A binder for this nitroreductase family deazaflavin-dependent oxidoreductase from Actinomycetes had to cover greasy side chains while pairing the charges scattered around them. All structures here were computed, and every verdict on binding was a prediction, never a measurement.

Target sequence: MPSVGAKLLRTRWFVRAPIWVFRARLGFLFGGRLLLLEHRGRKSGQVRYVVLETVDRPDADTVVIASGFGPTSQWYRNLLAEPHCRVSVGWRHRAPAVARMLDIEETAAVLAGYRVRHPKAYQELGGIIEEATGQGIDTVPMVELSMRVDHPG

Starting binder, two helices joined by an acidic loop: QIEVFFSLLIFLFELLDEIEGLIDELEDGDDGDGEENKERLERFLRVLPRLIARLFRYFSSIVEEIFQ

In silico complex, binder last:
């Protein structure tokens, strides 16, 4: 049987509905819990969009995201190839940002904080991550996005 | 309960985006990653209904709490 689910998912407007909310400057309605990442495709060079959970927000210019499906996810590999990106979160709209991959100690600290703030979400996401990858939530790679203010001219 | 529901919903959108990306790579005749991408796609397609089922359980629990 052909992949009926795959064909339906190729109807891009449904998958992209939350993206259009952010592009209409309505992302503030999510209160910073979600963010829109604009990243550059490593092969095509085209701008791509993904909506992700804000795993941590240590300050107004910094967010942390996690690649829940592992280091082979498309946006993660694209950020490895081109770390300059744009982030929409809360009242920030398309803020220029630079990606930095967190090390093991930093990742553990972010996960520990997330577990305290969101213990049930931590448990549920961990279960799904293990089903999808065979690995625990403690192995997911994390990326810090530093939103930088352009230098005044 | 509402918080967990939204975390799972966000994760569903991330999964759908990954599936779309894998399908696009397979259609573009990607250089050398075709077999690995097929395996990832099959795995993600199996996880998709399980994630939806968990979302449904949380949604039903939220509705039940409201009506009690």
């Amino acid at each position: 049987m052909p992949s009926v689910g795959a064909k339906l998912l190729r109807t891009r407007w449904f998958v992209r509905a939350p993206i259009w909310v952010f592009r209409a400057r309505l992302g503030f309605l999510f209160g910073g819990r979600l963010l829109l990442l604009e990243h550059r495709g490593r092969k095509s060079g085209q701008v791509r969009y993904v909506v992700l959970e804000t795993v941590d927000r240590p300050d107004a210019d910094t967010v942390v995201i996690a690649s829940g499906f592992g280091p082979t996810s498309q946006w993660y590999r694209n950020l490895l190839a081109e770390p300059h990106c744009r982030v929409s979160v809360g009242w920030r709209h398309r803020a220029p940002a630079v990606a930095r991959m967190l090390d093991i100690e930093e990742t553990a600290a972010v996960l520990a904080g997330y577990r305290v703030r969101h213990p049930k979400a931590y448990q549920e996401l961990g279960g799904i991550i293990e089903e999808a990858t065979g690995q625990g939530i403690d192995t997911v790679p994390m990326v810090e996005l530093s939103m930088r203010v352009d230098h005044p001219g | 309960q509402i918080e967990v529901f939204f975390s799972l919903l966000i994760f569903l959108f991330e999964l759908l985006d990954e599936i779309e990306g894998l399908i696009d790579e397979l259609e573009d005749g990607d250089d050398g990653d075709g077999e690995e991408n097929k395996e990832r796609l099959e795995r993600f397609l199996r996880v998709l209904p399980r994630l939806i089922a968990r979302l449904f359980r949380y949604f039903s629990s939220i509705v039940e709490e409201i009506f009690q």

Each variant was built on the incumbent, the best design so far, and displaced it only by ranking higher.

With serine 60 to leucine, predicted association seemed to hold. Neither side chain at this second-helix position steadily touched the target, so the starting design stayed.

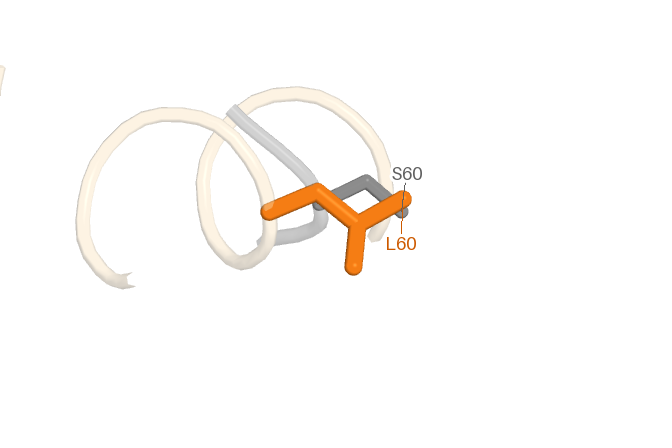
Serine 60 to leucine, with the old side chain gray, the new one orange and no target residue (otherwise blue) near enough to draw. Dashes in these pictures mark polar contacts in a single prediction; the text follows the consensus of the predictions, so the two can differ.

Together, valine 4 to alanine, serine 7 to arginine, glutamate 18 to isoleucine and aspartate 31 to arginine produced a predicted loss in binding. No reliable pose emerged, so blame could not be assigned. The original residues had, respectively, packed against the target's Ala121 region, hydrogen-bonded to its Arg33 and Glu53, bonded to its Gln74 backbone and paired with its Lys43.

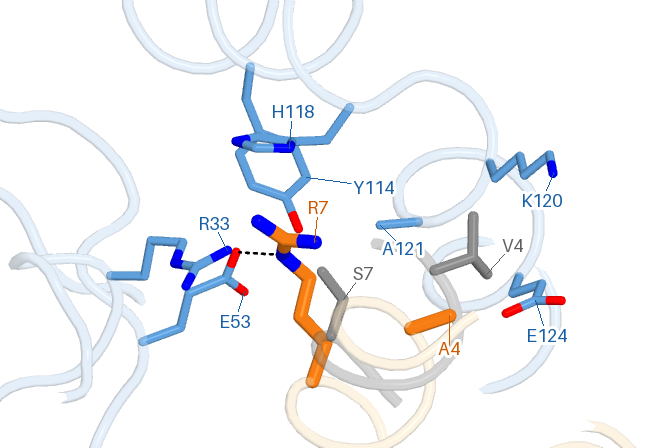
Serine 7 to arginine and valine 4 to alanine, near target Arg33, Glu53 and Ala121.

The phenylalanine 44 to lysine variant was modelled as binding about equally well. Lysine still lay against the target's Phe69, its methylene chain perhaps standing in for the ring.

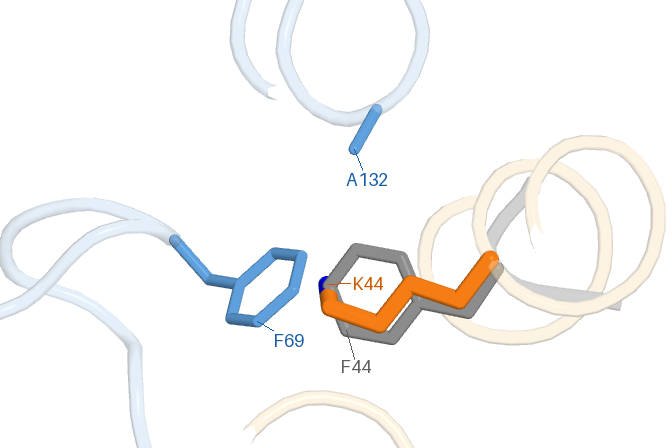
Phenylalanine 44 to lysine, beside target Phe69 and Ala132.

The glutamate 3 to phenylalanine variant was expected to bind much as the incumbent did. Its first helix lost glutamate's salt bridge to target Arg33 and hydrogen bond to His118. The pose shifted, and new salt bridges to the target's Arg48 and Arg77 may have compensated.

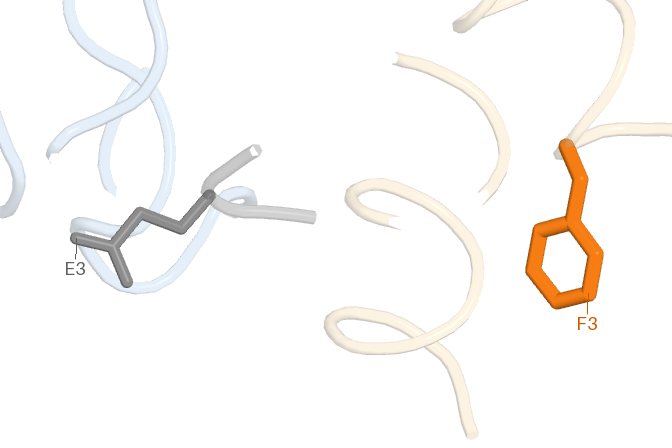
Glutamate 3 to phenylalanine, with the old binder laid onto the new pose and no target residue nearby.

With glutamate 3 to leucine, isoleucine 10 to leucine, phenylalanine 11 to tryptophan and leucine 45 to phenylalanine applied, predicted binding was maintained. The binder's Phe11 had nestled among target Gly68, Phe69, Leu125, Ile128 and Ile129. In a shifted pose, the bulkier tryptophan found no steady partner, nor did positions 3 and 45, while binder Leu10 met target Leu34 and Val51. The contacts left the tie unexplained.

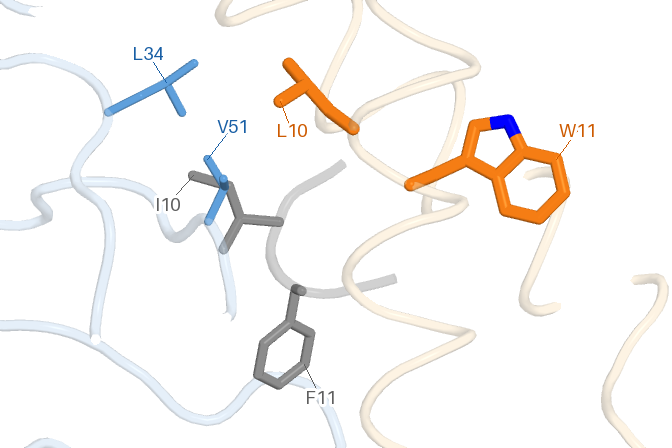
Isoleucine 10 to leucine and phenylalanine 11 to tryptophan, with the old binder laid onto the new pose and target Leu34 and Val51 drawn.

On the prediction, glutamate 3 to lysine made little difference. A backbone hydrogen bond to target Arg33 succeeded the salt bridge, again suggesting that the acid was dispensable.

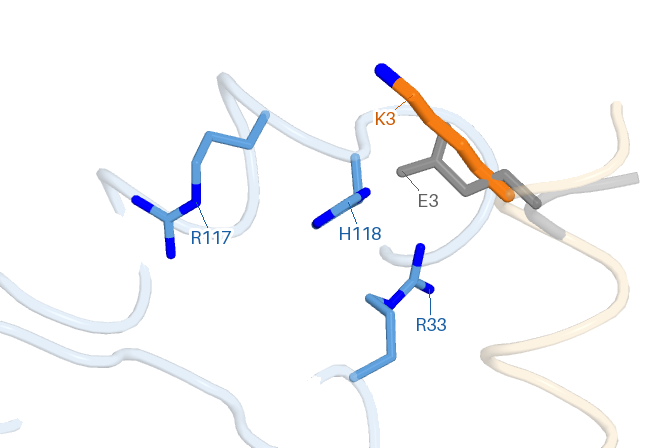
Glutamate 3 to lysine, near target Arg33, Arg117 and His118.

With valine 47 to tyrosine, modelled association deteriorated. Tyrosine kept valine's packing against target Glu131 and Ala132, reached Ile128 and hydrogen-bonded to Glu131. These additions did not explain the loss, though a large ring may have fitted awkwardly between the helices.

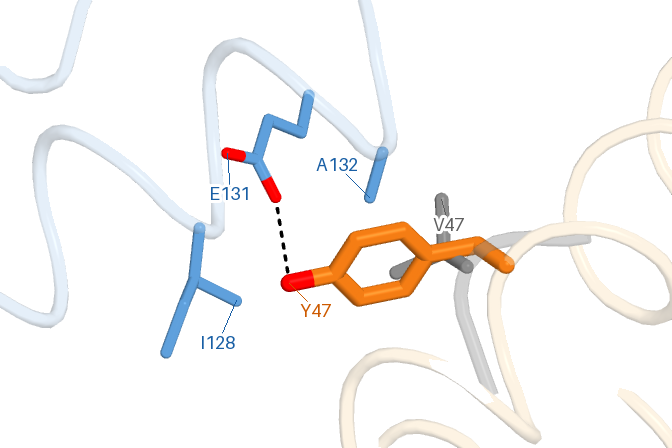
Valine 47 to tyrosine, against target Ile128, Glu131 and Ala132.

Introduced together, phenylalanine 11 to proline, glutamate 14 to glutamine and leucine 51 to glutamine lowered predicted binding. Proline, which disrupts helices, no longer reached target Gly68 or Ile129. The binder's Gln14 lost the hydrogen bond to target Trp75, and its Gln51 set a polar group against target Ile128. Any of these could have been costly.

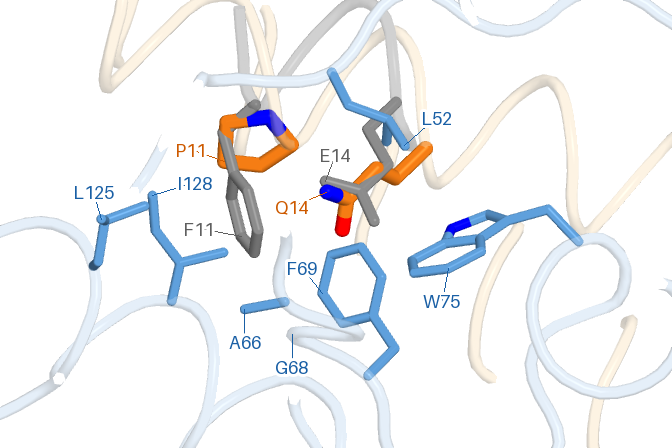
Glutamate 14 to glutamine and phenylalanine 11 to proline, near target Phe69, Trp75 and Leu125.

The isoleucine 10 to tyrosine variant was modelled as a weaker binder. Both side chains touched target Leu34, Leu52 and Glu53, so the extra bulk found no new partner and may have crowded the site.

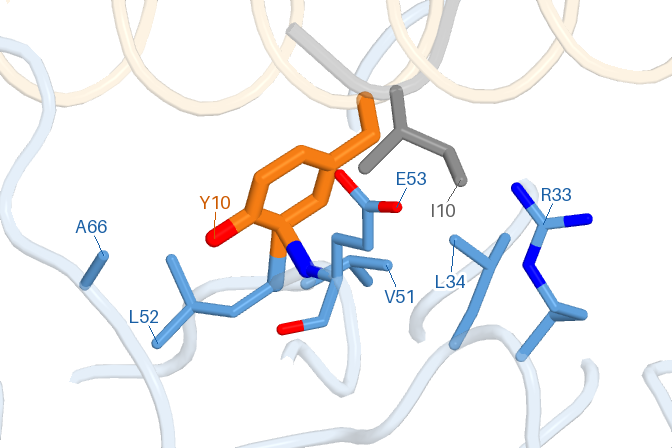
Isoleucine 10 to tyrosine, beside target Leu34, Leu52 and Glu53.

The variant combining aspartate 30 to arginine, leucine 45 to methionine, valine 47 to lysine and arginine 54 to glutamate was expected to bind far less avidly. Its placement was uncertain. Charge reversal plausibly contributed, since binder Asp30 had paired with target Lys43, and binder Arg54 with target Glu124 and Glu131.

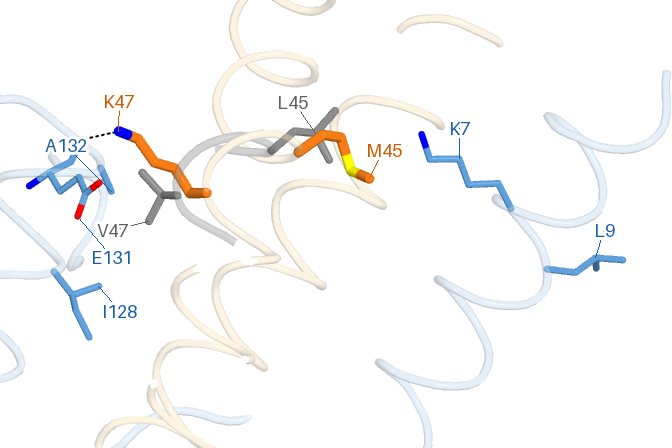
Valine 47 to lysine and leucine 45 to methionine, with target Ile128, Glu131 and Ala132 among the residues drawn.

With phenylalanine 44 to tyrosine applied, predicted binding was enhanced, and this variant became the incumbent. The ring stayed on target Phe69 and also reached Ala132. The hydroxyl may have suited this partly exposed edge, where lysine had also been tolerated.

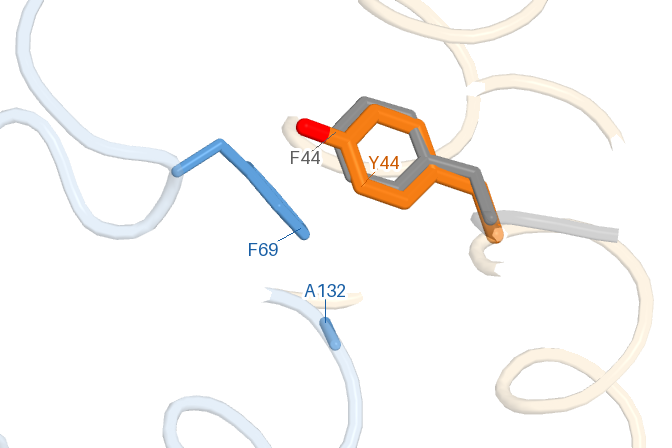
Phenylalanine 44 to tyrosine, beside target Phe69 and Ala132.

On the prediction, serine 7 to arginine, valine 47 to tyrosine, arginine 50 to tyrosine and arginine 54 to tyrosine made binding much weaker. The model could not place this variant with confidence. It lacked the arginines that had paired with target Glu131 and Glu124, put a long cation where serine had bonded to target Arg33, and repeated the unfavorable tyrosine at 47.

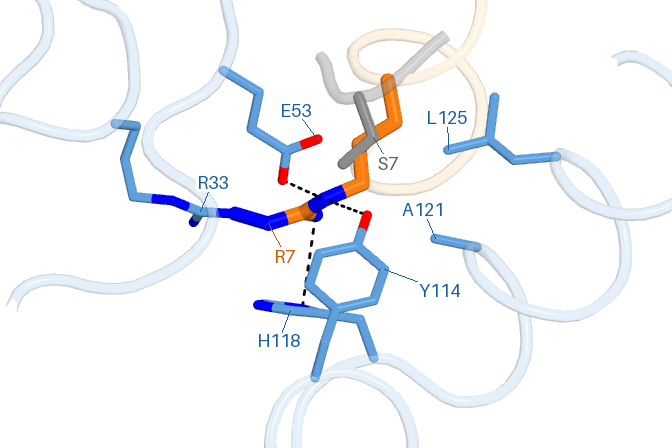
Serine 7 to arginine, near target Arg33, Glu53 and Tyr114.

With leucine 16 to glutamine, computed association deteriorated sharply. Leucine, on the first helix, had covered target Phe14 and Val15, whereas glutamine only grazed Arg12 and Val15. The binder's Asp24 also lost its salt bridge to target Arg12. This patch apparently needed a hydrophobic partner.

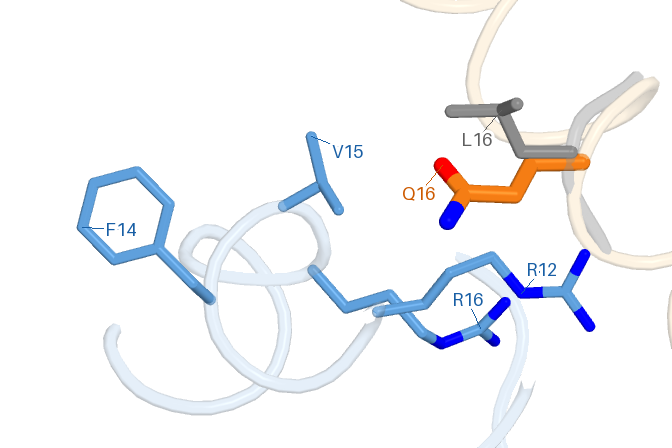
Leucine 16 to glutamine, near target Arg12, Phe14 and Val15.

Introduced into the incumbent, glutamate 25 to glutamine produced no net change in predicted binding. The amide kept the hydrogen bond to target Gln74, so the lost salt bridge to Arg42 seemed to matter little.

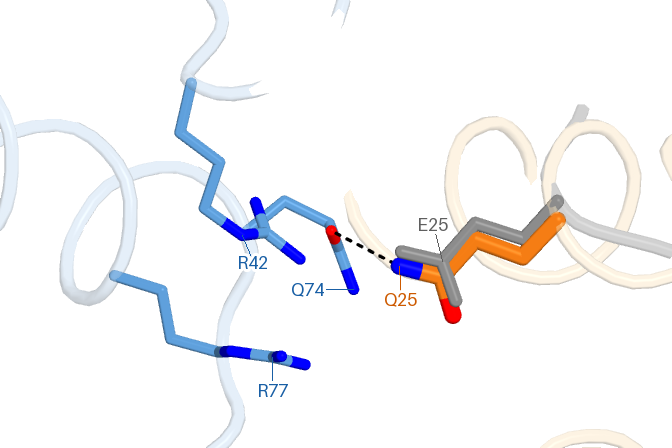
Glutamate 25 to glutamine, near target Arg42, Gln74 and Arg77.

The variant with phenylalanine 13 to histidine, glutamate 14 to asparagine and glutamate 20 to alanine was modelled as a far weaker binder. Histidine still touched target Pro18, but the shorter asparagine lost glutamate's hydrogen bonds to target Trp75 and the Gly68 backbone. Alanine gave up salt bridges to target Arg12 and Arg16. These costs could not be separated.

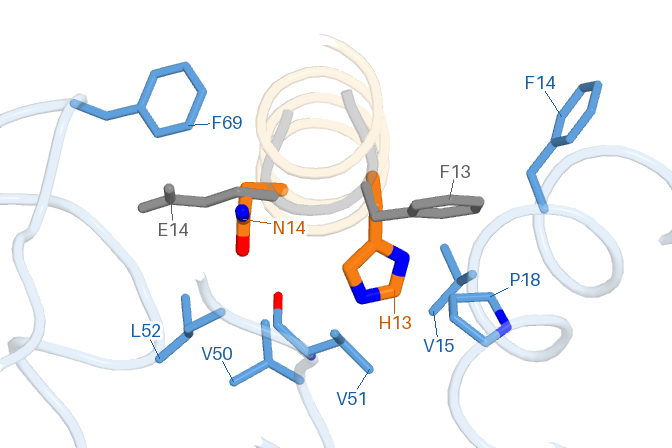
Glutamate 14 to asparagine and phenylalanine 13 to histidine, near target Pro18, Leu52 and Phe69.

The variant carrying leucine 15 to isoleucine, isoleucine 23 to valine and arginine 54 to isoleucine was expected to bind far less avidly. Position 15 still touched target Phe69 and position 23 remained unengaged, but position 54 lost its salt bridge to target Glu124. The binder's Glu14 also let go of target Gly68, leaving several possible causes.

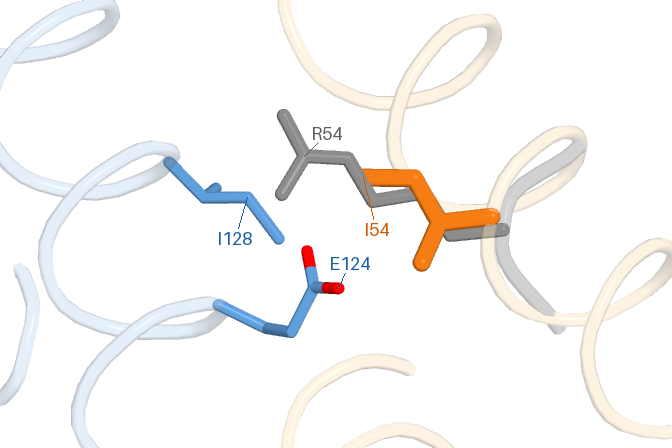
Arginine 54 to isoleucine, beside target Glu124 and Ile128.

With leucine 16 to arginine applied, predicted binding was greatly reduced. Arginine touched target Val15 but not Phe14, and nearby binder contacts with target Arg12 disappeared. As with glutamine, losing hydrophobic cover seemed the likely cause.

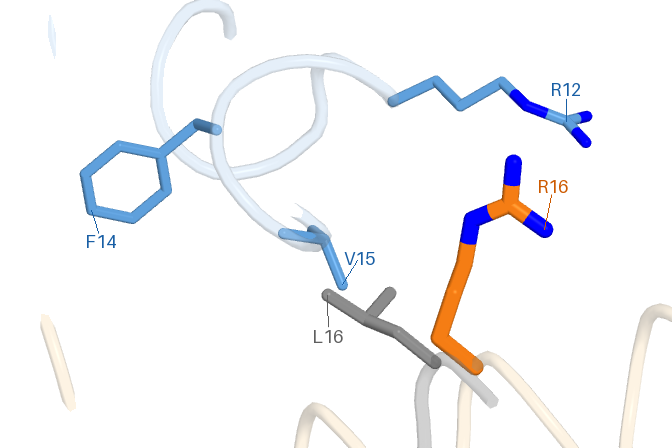
Leucine 16 to arginine, near target Arg12, Phe14 and Val15.

On the prediction, glutamate 3 to arginine, isoleucine 10 to glycine and aspartate 24 to glutamate made binding stronger, and all were carried forward. Despite sitting near target Arg33, the new arginine paired with Glu53 and hydrogen-bonded to the Thr54 backbone. The binder's Glu24 switched from target Arg12 to Arg48. Glycine made scant contact but perhaps freed space, as binder Phe6 now met target Arg33 and Leu34, and binder Ser7 bonded to target Tyr114. No replacement could be credited alone.

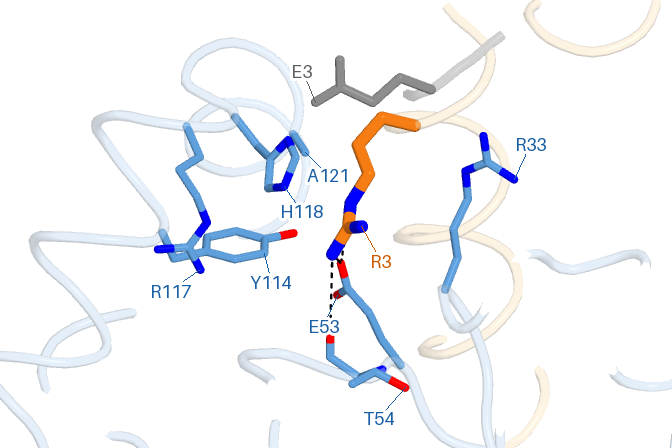
Glutamate 3 to arginine, near target Arg33, Glu53, Thr54 and His118.

With phenylalanine 11 to tyrosine, aspartate 33 to glutamate, arginine 43 to glutamine and arginine 54 to lysine, modelled association improved, and the set was kept. Tyrosine preserved phenylalanine's packing and added a hydrogen bond to the target's Gly68 backbone, while lysine maintained the bridge to target Glu124. Glutamine moved a backbone hydrogen bond from target Ala132 to Glu131, and the loop's new glutamate merely brushed target Arg77. The hydroxyl was an appealing explanation, but was never tested alone.

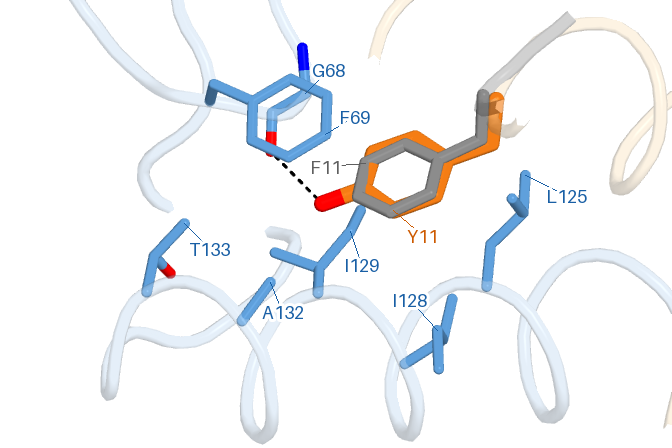
Phenylalanine 11 to tyrosine, among target Gly68, Phe69, Leu125, Ile128 and Ile129.

That variant was the best overall, with a confidently modelled interface and far better predicted binding than the start.

Final binder: QIRVFFSLLGYLFELLDEIEGLIEELEDGDDGEGEENKERLEQYLRVLPRLIAKLFRYFSSIVEEIFQ

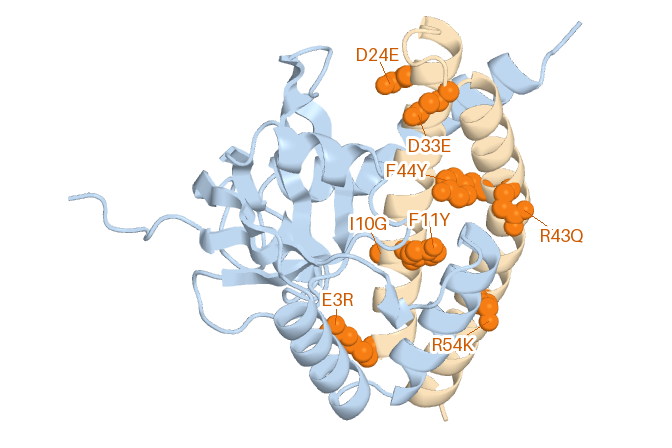
The final complex, with the target pale blue, the binder pale orange and side chains that differ from the start as orange spheres.

The predictions favored a first helix with leucine at 16 against target Val15, and tyrosine at 44 on the second helix against target Phe69. Single replacements supported both choices. Grouped replacements suggested, less firmly, tyrosine at 11 in the pocket by target Gly68, glutamate at 14 for target Trp75, a cation at 54 for target Glu124, arginine at 3 for target Glu53 and a small residue at 10. Acids at binder positions 20, 24 and 30 complemented the target's basic rim, although the charge at 25 appeared optional.

The predictions disfavored polar or charged side chains at 16 and tyrosine at 10 or 47. Arginine at 7, loss of the acid at 14 and loss of the cation at 54 appeared only in combinations predicted to bind worse, which made them suspects to avoid.